# Substitutions in a nanobody against an archaeal MoaD family protein

The target is a MoaD family protein from a Nitrososphaerales archaeon.

Target sequence: MIKTQVRLLGDLREAMGKEKLEIELSSNLSLKELIEDKLLRYEKLEEHLIDPATKKIRTDIIILVNERSIESSIESEIVKDGDIITLAPVVAGG

Starting nanobody, numbered sequentially along the chain: QVQLVESGGGLVQPGGSLRLSCAASGSTFGTITMGWYRQAPGKQRELVAHISSDGSTNYADSVKGRFTISRDNAKNTVYLQMNSLKPEDTAVYYCNEVIVVYARGRAQPYIGSDSWGQGTQVTVSS

Predicted structure:
Amino acid sequence: MIKTQVRLLGDLREAMGKEKLEIELSSNLSLKELIEDKLLRYEKLEEHLIDPATKKIRTDIIILVNERSIESSIESEIVKDGDIITLAPVVAGG
Amino acid sequence: QVQLVESGGGLVQPGGSLRLSCAASGSTFGTITMGWYRQAPGKQRELVAHISSDGSTNYADSVKGRFTISRDNAKNTVYLQMNSLKPEDTAVYYCNEVIVVYARGRAQPYIGSDSWGQGTQVTVSS
């Protein structure tokens, strides 16, 4: 049993009405599997996370694992116990 | 909802010092990168400094050696110690989460939230 948190920023937070979700996993999943198997079950999250034209995660969403941006694909990133996953739509910075 | 309250600004002469505080609400403060931004009249908001949850810091070139960012996770507070202030430091100062993306050996900061506090005015004038 592993526990992870998913932080939702920007329009994802507004759509879900929450800033974080607590997710329990029976086994280690890839980040892709976490998103597809656990997060896309929420209709409001799917509507705002998935680009309807491409059927893939919006390209303007930054994904962090414990403050670290992922440099590899979501398929190769394995979610571990205690990980905090952040989904951050890009907001123009200074 | 995260709420950010900046304080500690004021009027000071060139060469003076101020210490800004940012009180943040929310349960994730201790696990996120926080930063200070500033916006002068007629200019774009710019990132001045940021600090990760482990205390790693980064500074804009214009403030290196003069400003020090710090945090107190028990108080959900981020600080900016500003020394050797110059007229060009005059601005409204804001805190916010910073999202840092590392690619090609470089760090690219993004604003973590479009939800801003009211800021705190710093005026450096003789």

All structures and binding effects described here are computed predictions, with nothing measured in the lab.

1. Thr28→Trp/Ser53→Gln is predicted to bind more weakly than the starting nanobody, which remains the reference. In CDR1, Thr28 only grazes the target's Arg7, whereas Ser53 in CDR2 hydrogen-bonds to the target's Glu67 through both backbone and side chain. The variant has no reliable pose, so its contacts are unknown. Glutamine may be too long to reproduce serine's close grip on the carboxylate, but the bulky tryptophan could also be responsible.

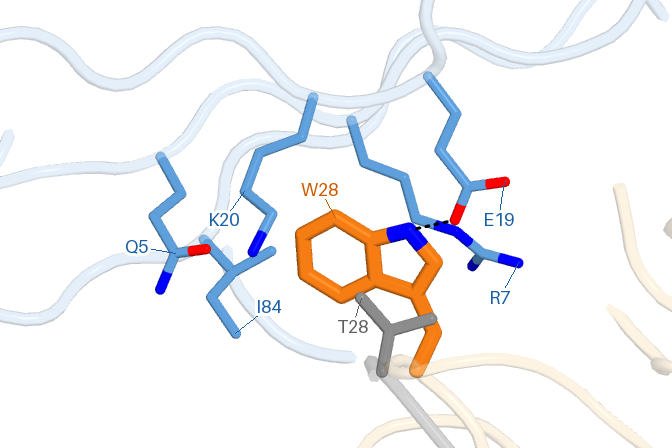
Thr28→Trp, with the old side chain in gray, the new one in orange and target residues, including Arg7, Glu19 and Lys20, in blue. Only one of the repeated predictions is pictured each time, with dashes for its possible hydrogen bonds; the discussion ignores those that don't recur across predictions.

2. Val101→Gly/Ile111→Ala is predicted to improve binding and becomes the reference. Both substitutions trim CDR3. Val101 packs against the target's Ile62 and Ser69, which glycine only brushes, and Ile111 rests on the target's Ala92 and Gly93, while alanine finds no lasting partner. In exchange, the binder's Tyr102 gains packing against target Glu71, and its Ala103 against target Asp60 and Ile62. Removing bulk may let the neighbouring part of the loop settle onto the surface, though neither substitution can be credited alone.

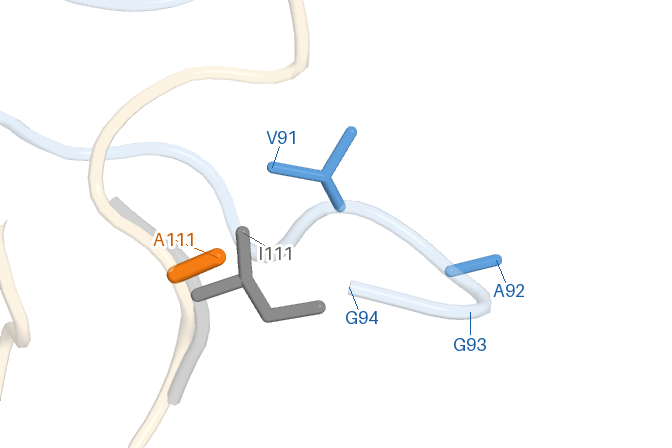
Ile111→Ala beside the target's Val91, Ala92, Gly93 and Gly94.

3. Ile32→Leu/Gly112→Lys underperforms by a wide margin in silico and is dropped. Neither original residue makes much contact: Ile32 in CDR1 lightly touches the target's Arg7 and Glu67, and Gly112 in CDR3 just reaches its Leu9. The variant cannot be placed with confidence. A lysine here could bring positive charge near the hydrophobic Leu9 and the positive Arg7, or either substitution could disturb the shape of its loop.

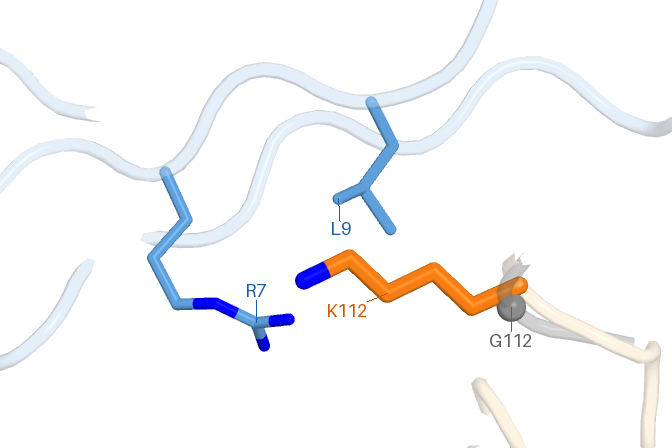
Gly112→Lys laid onto the reference pose, with the target's Arg7 and Leu9.

4. Tyr102→Phe/Ala103→Ser/Asp114→Glu leaves predicted binding about the same, so the reference stands. Phe102 still lies against the target's Glu71, but the backbone hydrogen bond to target Ser69 goes. Ser103 gives up alanine's packing on the target's Asp60, Ile62 and Val90, and the binder's Arg104 loses its hold on target Thr59 and Asp60. Meanwhile, position 114 trades packing on target Val91 for a salt bridge with target Arg13, close to the like charge of target Glu14. The new ion pair may roughly offset the losses.

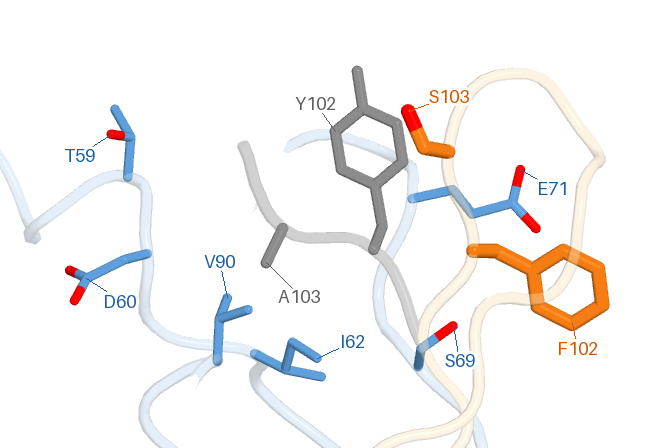
Tyr102→Phe/Ala103→Ser with the target's Asp60, Ile62, Ser69, Glu71 and Val90.

5. Ile99→Met/Gly101→Lys/Tyr110→Ser is predicted to impair binding severely and is not kept. In the reference, Ile99 sits on a hydrophobic patch formed by the target's Leu9, Ile62, Leu64 and Ala88, and Tyr110 covers the target's Ile62 and Val90. No dependable pose emerges for the variant. Serine cannot replace an aromatic ring's surface, methionine is more flexible than isoleucine, and lysine adds bulk and charge beside the patch, so all three are plausible causes.

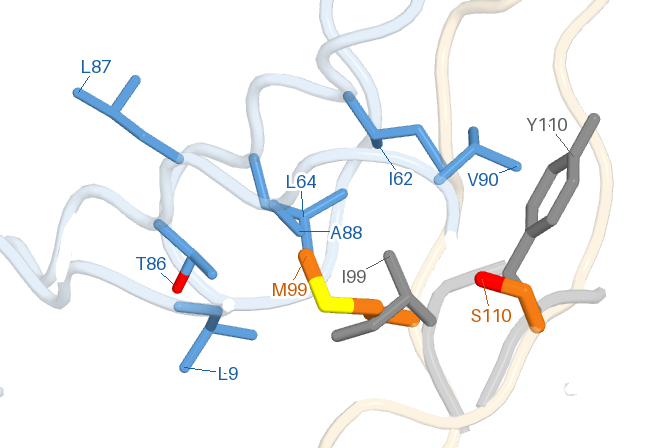
Ile99→Met/Tyr110→Ser overlaid on the reference pose, near the target's Leu9, Ile62, Leu64, Ala88 and Val90.

6. With Thr31→Ile/Gly101→Asp/Tyr110→Leu, the nanobody is predicted to bind more weakly, and the reference is unchanged. Ile31 packs on the target's Ile84 as threonine does. Asp101 gains packing on the target's Leu64 and Ser69 and hydrogen-bonds to that serine, but Leu110 keeps none of tyrosine's steady contacts. The pose also shifts: the binder's Ala111 meets target Pro89, while its Gln1, Tyr102 and Ala103 lose contacts with target Glu19, Glu71 and Asp60, respectively. The new hydrogen bonds apparently do not make up for what is lost.

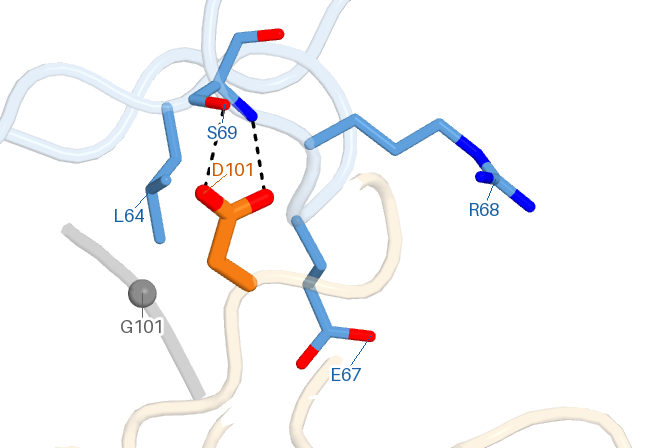
Gly101→Asp with the target's Leu64, Glu67, Arg68 and Ser69, the earlier binder laid onto the variant's pose.

7. Thr31→Glu/Thr33→Ser/Ile99→Leu outperforms the reference in silico and replaces it. Glu31 still packs on the target's Ile84, and Ser33 preserves threonine's backbone and side-chain hydrogen bonds to the target's Glu67. Leu99 stays on the target's Ile62 and Leu64 but no longer packs on its Leu9 and Ala88, and the binder's Ala103 also comes off Ile62. These contacts do not explain the gain. Replacing two β-branched residues might ease the local fit, but that is conjecture.

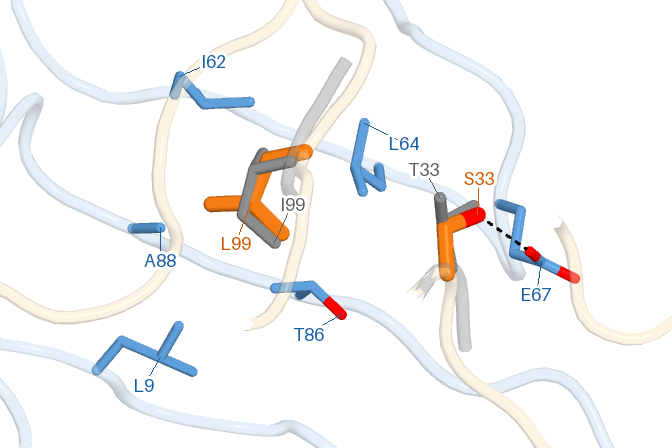
Thr33→Ser/Ile99→Leu with the target's Leu9, Ile62, Leu64, Glu67 and Ala88.

8. Leu99→Val/Ala103→Val/Gly112→Ala is predicted to bind far more weakly and is discarded. The reference has Leu99 on the target's Ile62 and Leu64, Ala103 on its Asp60, and Gly112 skimming its Leu9, while the variant's placement is uncertain. Each substitution looks mild, yet valine may be too short at 99 or too wide at 103, and alanine may restrict a backbone conformation that glycine allows. This step cannot separate those possibilities.

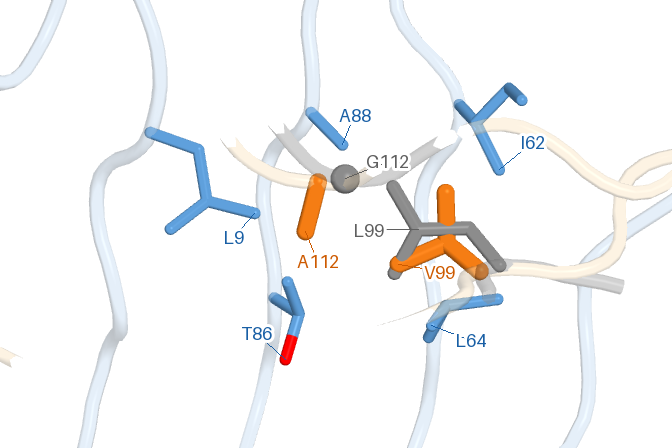
Leu99→Val/Gly112→Ala near the target's Leu9, Ile62, Leu64, Thr86 and Ala88.

9. Ala103→Ser/Gln108→Tyr strongly underperforms in silico, leaving the reference in place. Ala103 rests on the target's Asp60, Gln108 has no stable contact with the target, and the variant yields no trustworthy pose. Ser103 also appears in the neutral combination of step 4, which casts some suspicion on the tyrosine. However, serine loses its contacts there too, and the surrounding sequence differs, so the cause remains open.

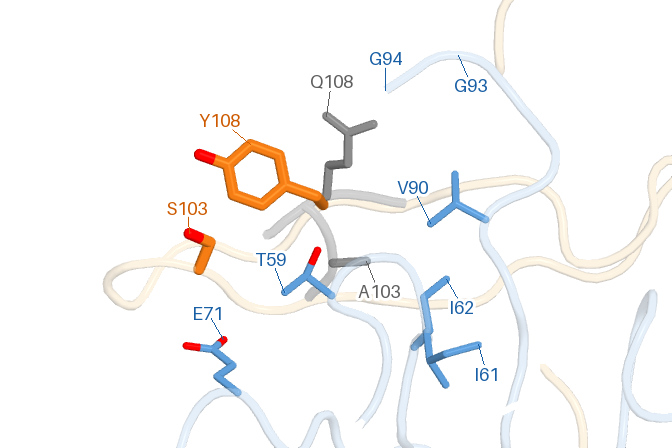
Ala103→Ser/Gln108→Tyr placed on the reference pose, with target residues including Thr59, Ile62, Glu71 and Val90.

10. Leu99→His/Ala111→Gly/Asp114→Glu is predicted to impair binding greatly and is set aside. Before the change, Leu99 packs on the target's Ile62 and Leu64, while Asp114 and, more faintly, Ala111 touch its Val91. The new contacts cannot be read reliably. Since Glu114 is tolerated in step 4, likelier explanations are a polar histidine facing aliphatic side chains or a loop made too flexible by another glycine.

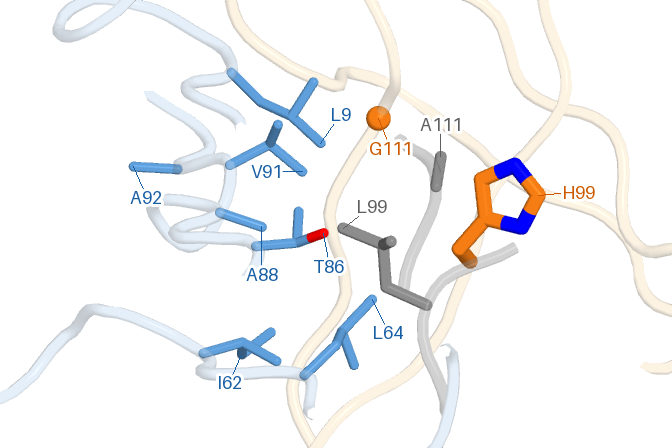
Leu99→His/Ala111→Gly with target residues including Ile62, Leu64, Val91 and Ala92.

11. The Gly101→Arg/Ala111→Arg variant is predicted to bind much more weakly, so both small residues stay. Gly101 lightly contacts the target's Ile62, Leu64 and Ser69, and Ala111 its Val91. With the arginines, no convincing binding mode appears. These are the positions trimmed in step 2, and long, charged side chains probably fit poorly against such largely nonpolar surroundings. Sparse contact does not necessarily mean there is room to fill.

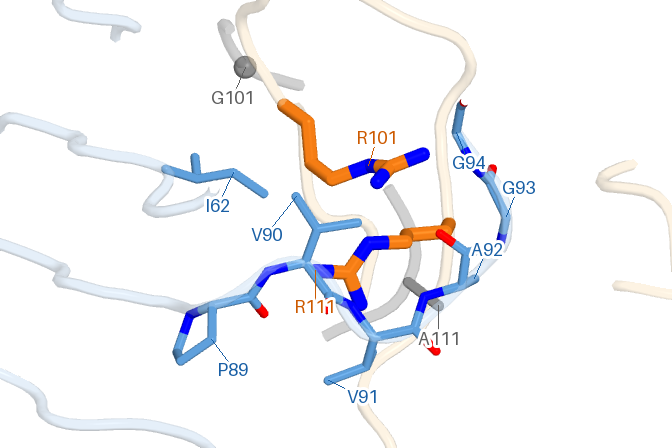
Gly101→Arg/Ala111→Arg superimposed on the reference pose, with the target's Ile62 and Pro89 through Gly94.

12. Glu31→Thr/Tyr102→Arg is predicted to bind more tightly and is carried forward as the reference. Position 31 returns to threonine and keeps its packing on the target's Ile84. Tyr102 makes a backbone hydrogen bond to target Ser69 and packs on target Glu71, whereas Arg102 only grazes the target's Ile61, Ile62 and Ser69. The binder's Arg104 also loses its packing on target Val90, so direct contacts do not account for the improvement. Both substitutions make the binder more positive, which may suit a surface carrying Asp60, Glu67 and Glu71.

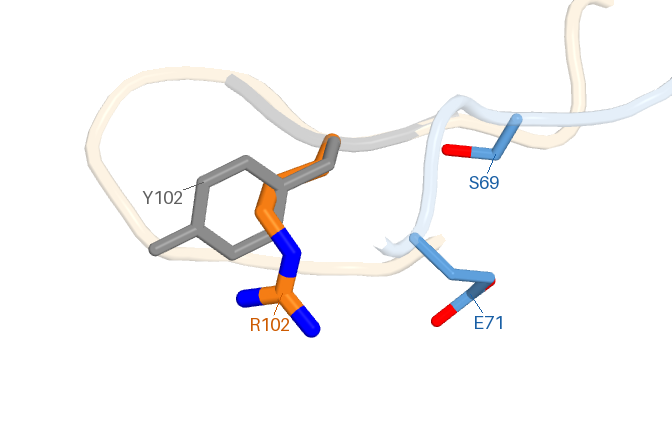
Tyr102→Arg beside the target's Ser69 and Glu71.

13. Ser53→Thr/Leu99→Met/Ser113→His underperforms heavily in silico and is not adopted. In the reference, Ser53 hydrogen-bonds to the target's Glu67, Leu99 packs on its Ile62 and Leu64, and Ser113 brushes its Val91. The variant takes a different pose, in which none of the three new residues holds a steady contact. Altering a polar anchor and a hydrophobic one together may be enough to unseat the nanobody, even with chemically similar replacements.

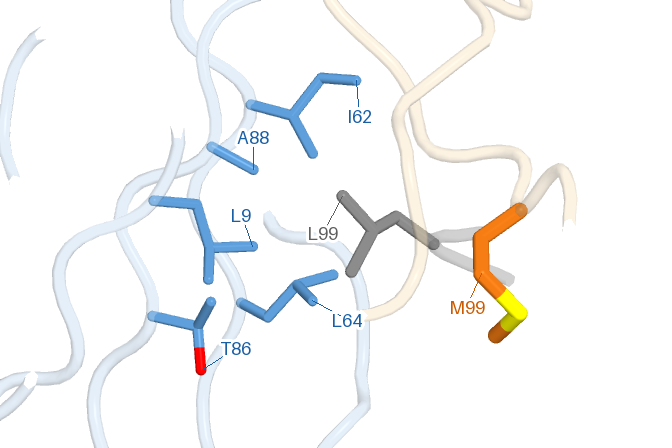
Leu99→Met with the target's Leu9, Ile62, Leu64, Thr86 and Ala88.

14. Thr31→Gln/Arg104→Glu is predicted to impair binding sharply, and the reference holds. The contacts change little: Gln31 packs on the target's Ile84, and Glu104 retains both the backbone-to-backbone hydrogen bond with target Thr59 and the packing on target Asp60. The clearest difference is a negative charge now sitting close to that aspartate. Repulsion is the natural inference, and it agrees with the charge trend in step 12, although Gln31 is not tested separately.

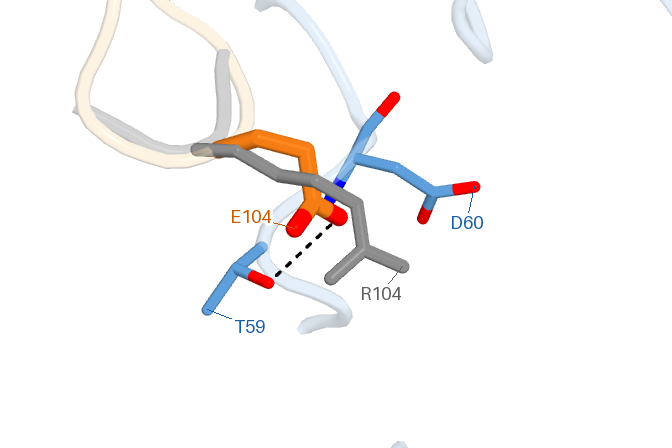
Arg104→Glu next to the target's Thr59 and Asp60.

15. With Ser33→Pro/Glu97→Arg/Ser113→Pro, the nanobody is predicted to bind far more weakly, and none of the substitutions is retained. Ser33 hydrogen-bonds to the target's Glu67, Glu97 in CDR3 forms a salt bridge with its Arg7, and Ser113 just reaches its Val91. The variant has no well-defined pose, but chemistry suggests reasons. Proline lacks both the hydroxyl and the backbone NH that serine offers a carboxylate, and arginine at 97 would face another positive charge. Pro113 could also distort CDR3.

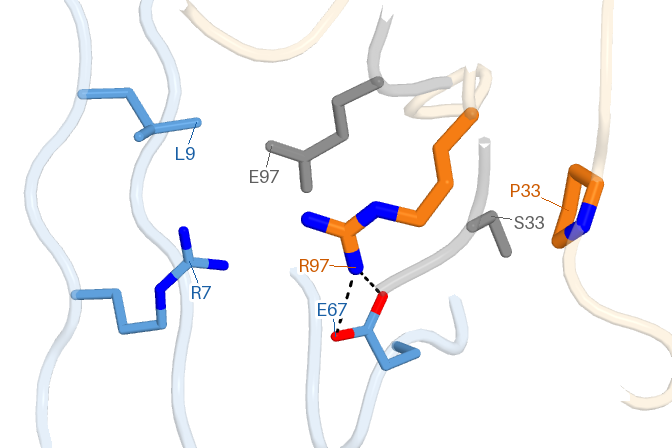
Ser33→Pro/Glu97→Arg with the target's Arg7, Leu9 and Glu67.

16. Ile32→Lys/Val100→Tyr greatly underperforms the reference in silico and is rejected. Ile32 makes only glancing contact with the target's Arg7 and Glu67, as Val100 does with its Leu64, Glu67 and Ser69. The variant binds differently in the model, with Lys32 lacking a steady partner and Tyr100 just touching Ser69. The original hydrophobic residues may support the loops that present the neighbouring Ser33 and Leu99.

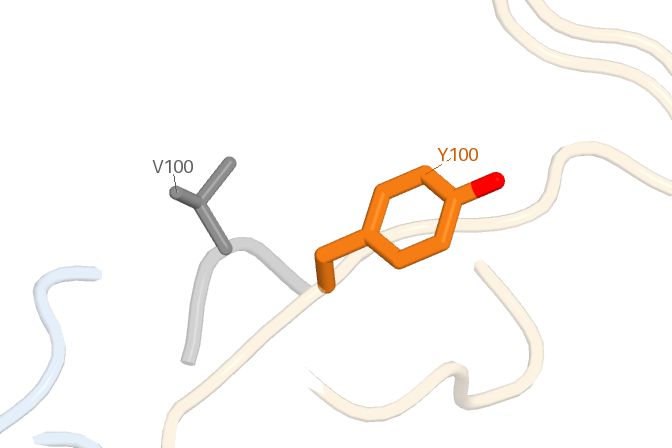
Val100→Tyr, with no target residue close enough to be drawn.

The best design overall is the reference from step 12, which differs from the start by Thr33→Ser/Ile99→Leu/Val101→Gly/Tyr102→Arg/Ile111→Ala. It is predicted to bind much more tightly than the starting nanobody, and its interface is modelled with confidence.

Final sequence: QVQLVESGGGLVQPGGSLRLSCAASGSTFGTISMGWYRQAPGKQRELVAHISSDGSTNYADSVKGRFTISRDNAKNTVYLQMNSLKPEDTAVYYCNEVLVGRARGRAQPYAGSDSWGQGTQVTVSS

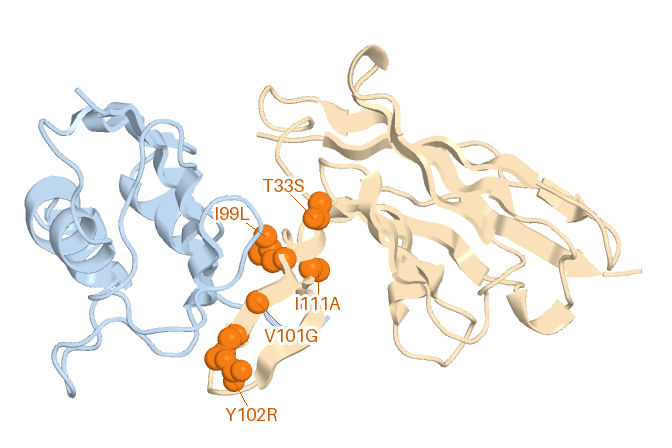
The final complex, with the target in pale blue, the binder in pale orange and the side chains that differ from the start as orange spheres.

Against this target, the predictions favor a binder that covers the hydrophobic surface around Ile62, Leu64 and Val90 and matches the charges nearby. On the nanobody, that means leucine or isoleucine at 99 and tyrosine at 110 for packing. Small hydroxyl side chains, serine or threonine at 33 and serine at 53, hold the target's Glu67, while Glu97 pairs with its Arg7. Arg104 sets a positive side chain against the target's Asp60 and bonds through its backbone to the target's Thr59. The binder's Ser27, Thr31, Ala103 and Asp114 complete the interface, meeting target Lys20, Ile84, Asp60 and Val91, respectively.

The predictions also favor small residues in CDR3, with glycine at 101 and alanine at 111, and possibly a positive charge at 102. They argue against an acid at 104, a base at 97, proline at 33, long charged side chains at 101, 111 or 112, and methionine, valine or histidine at 99. Ile32 and Val100 are best left alone despite their slight contact with the target. Because every step combines substitutions, these preferences for individual positions remain inferences.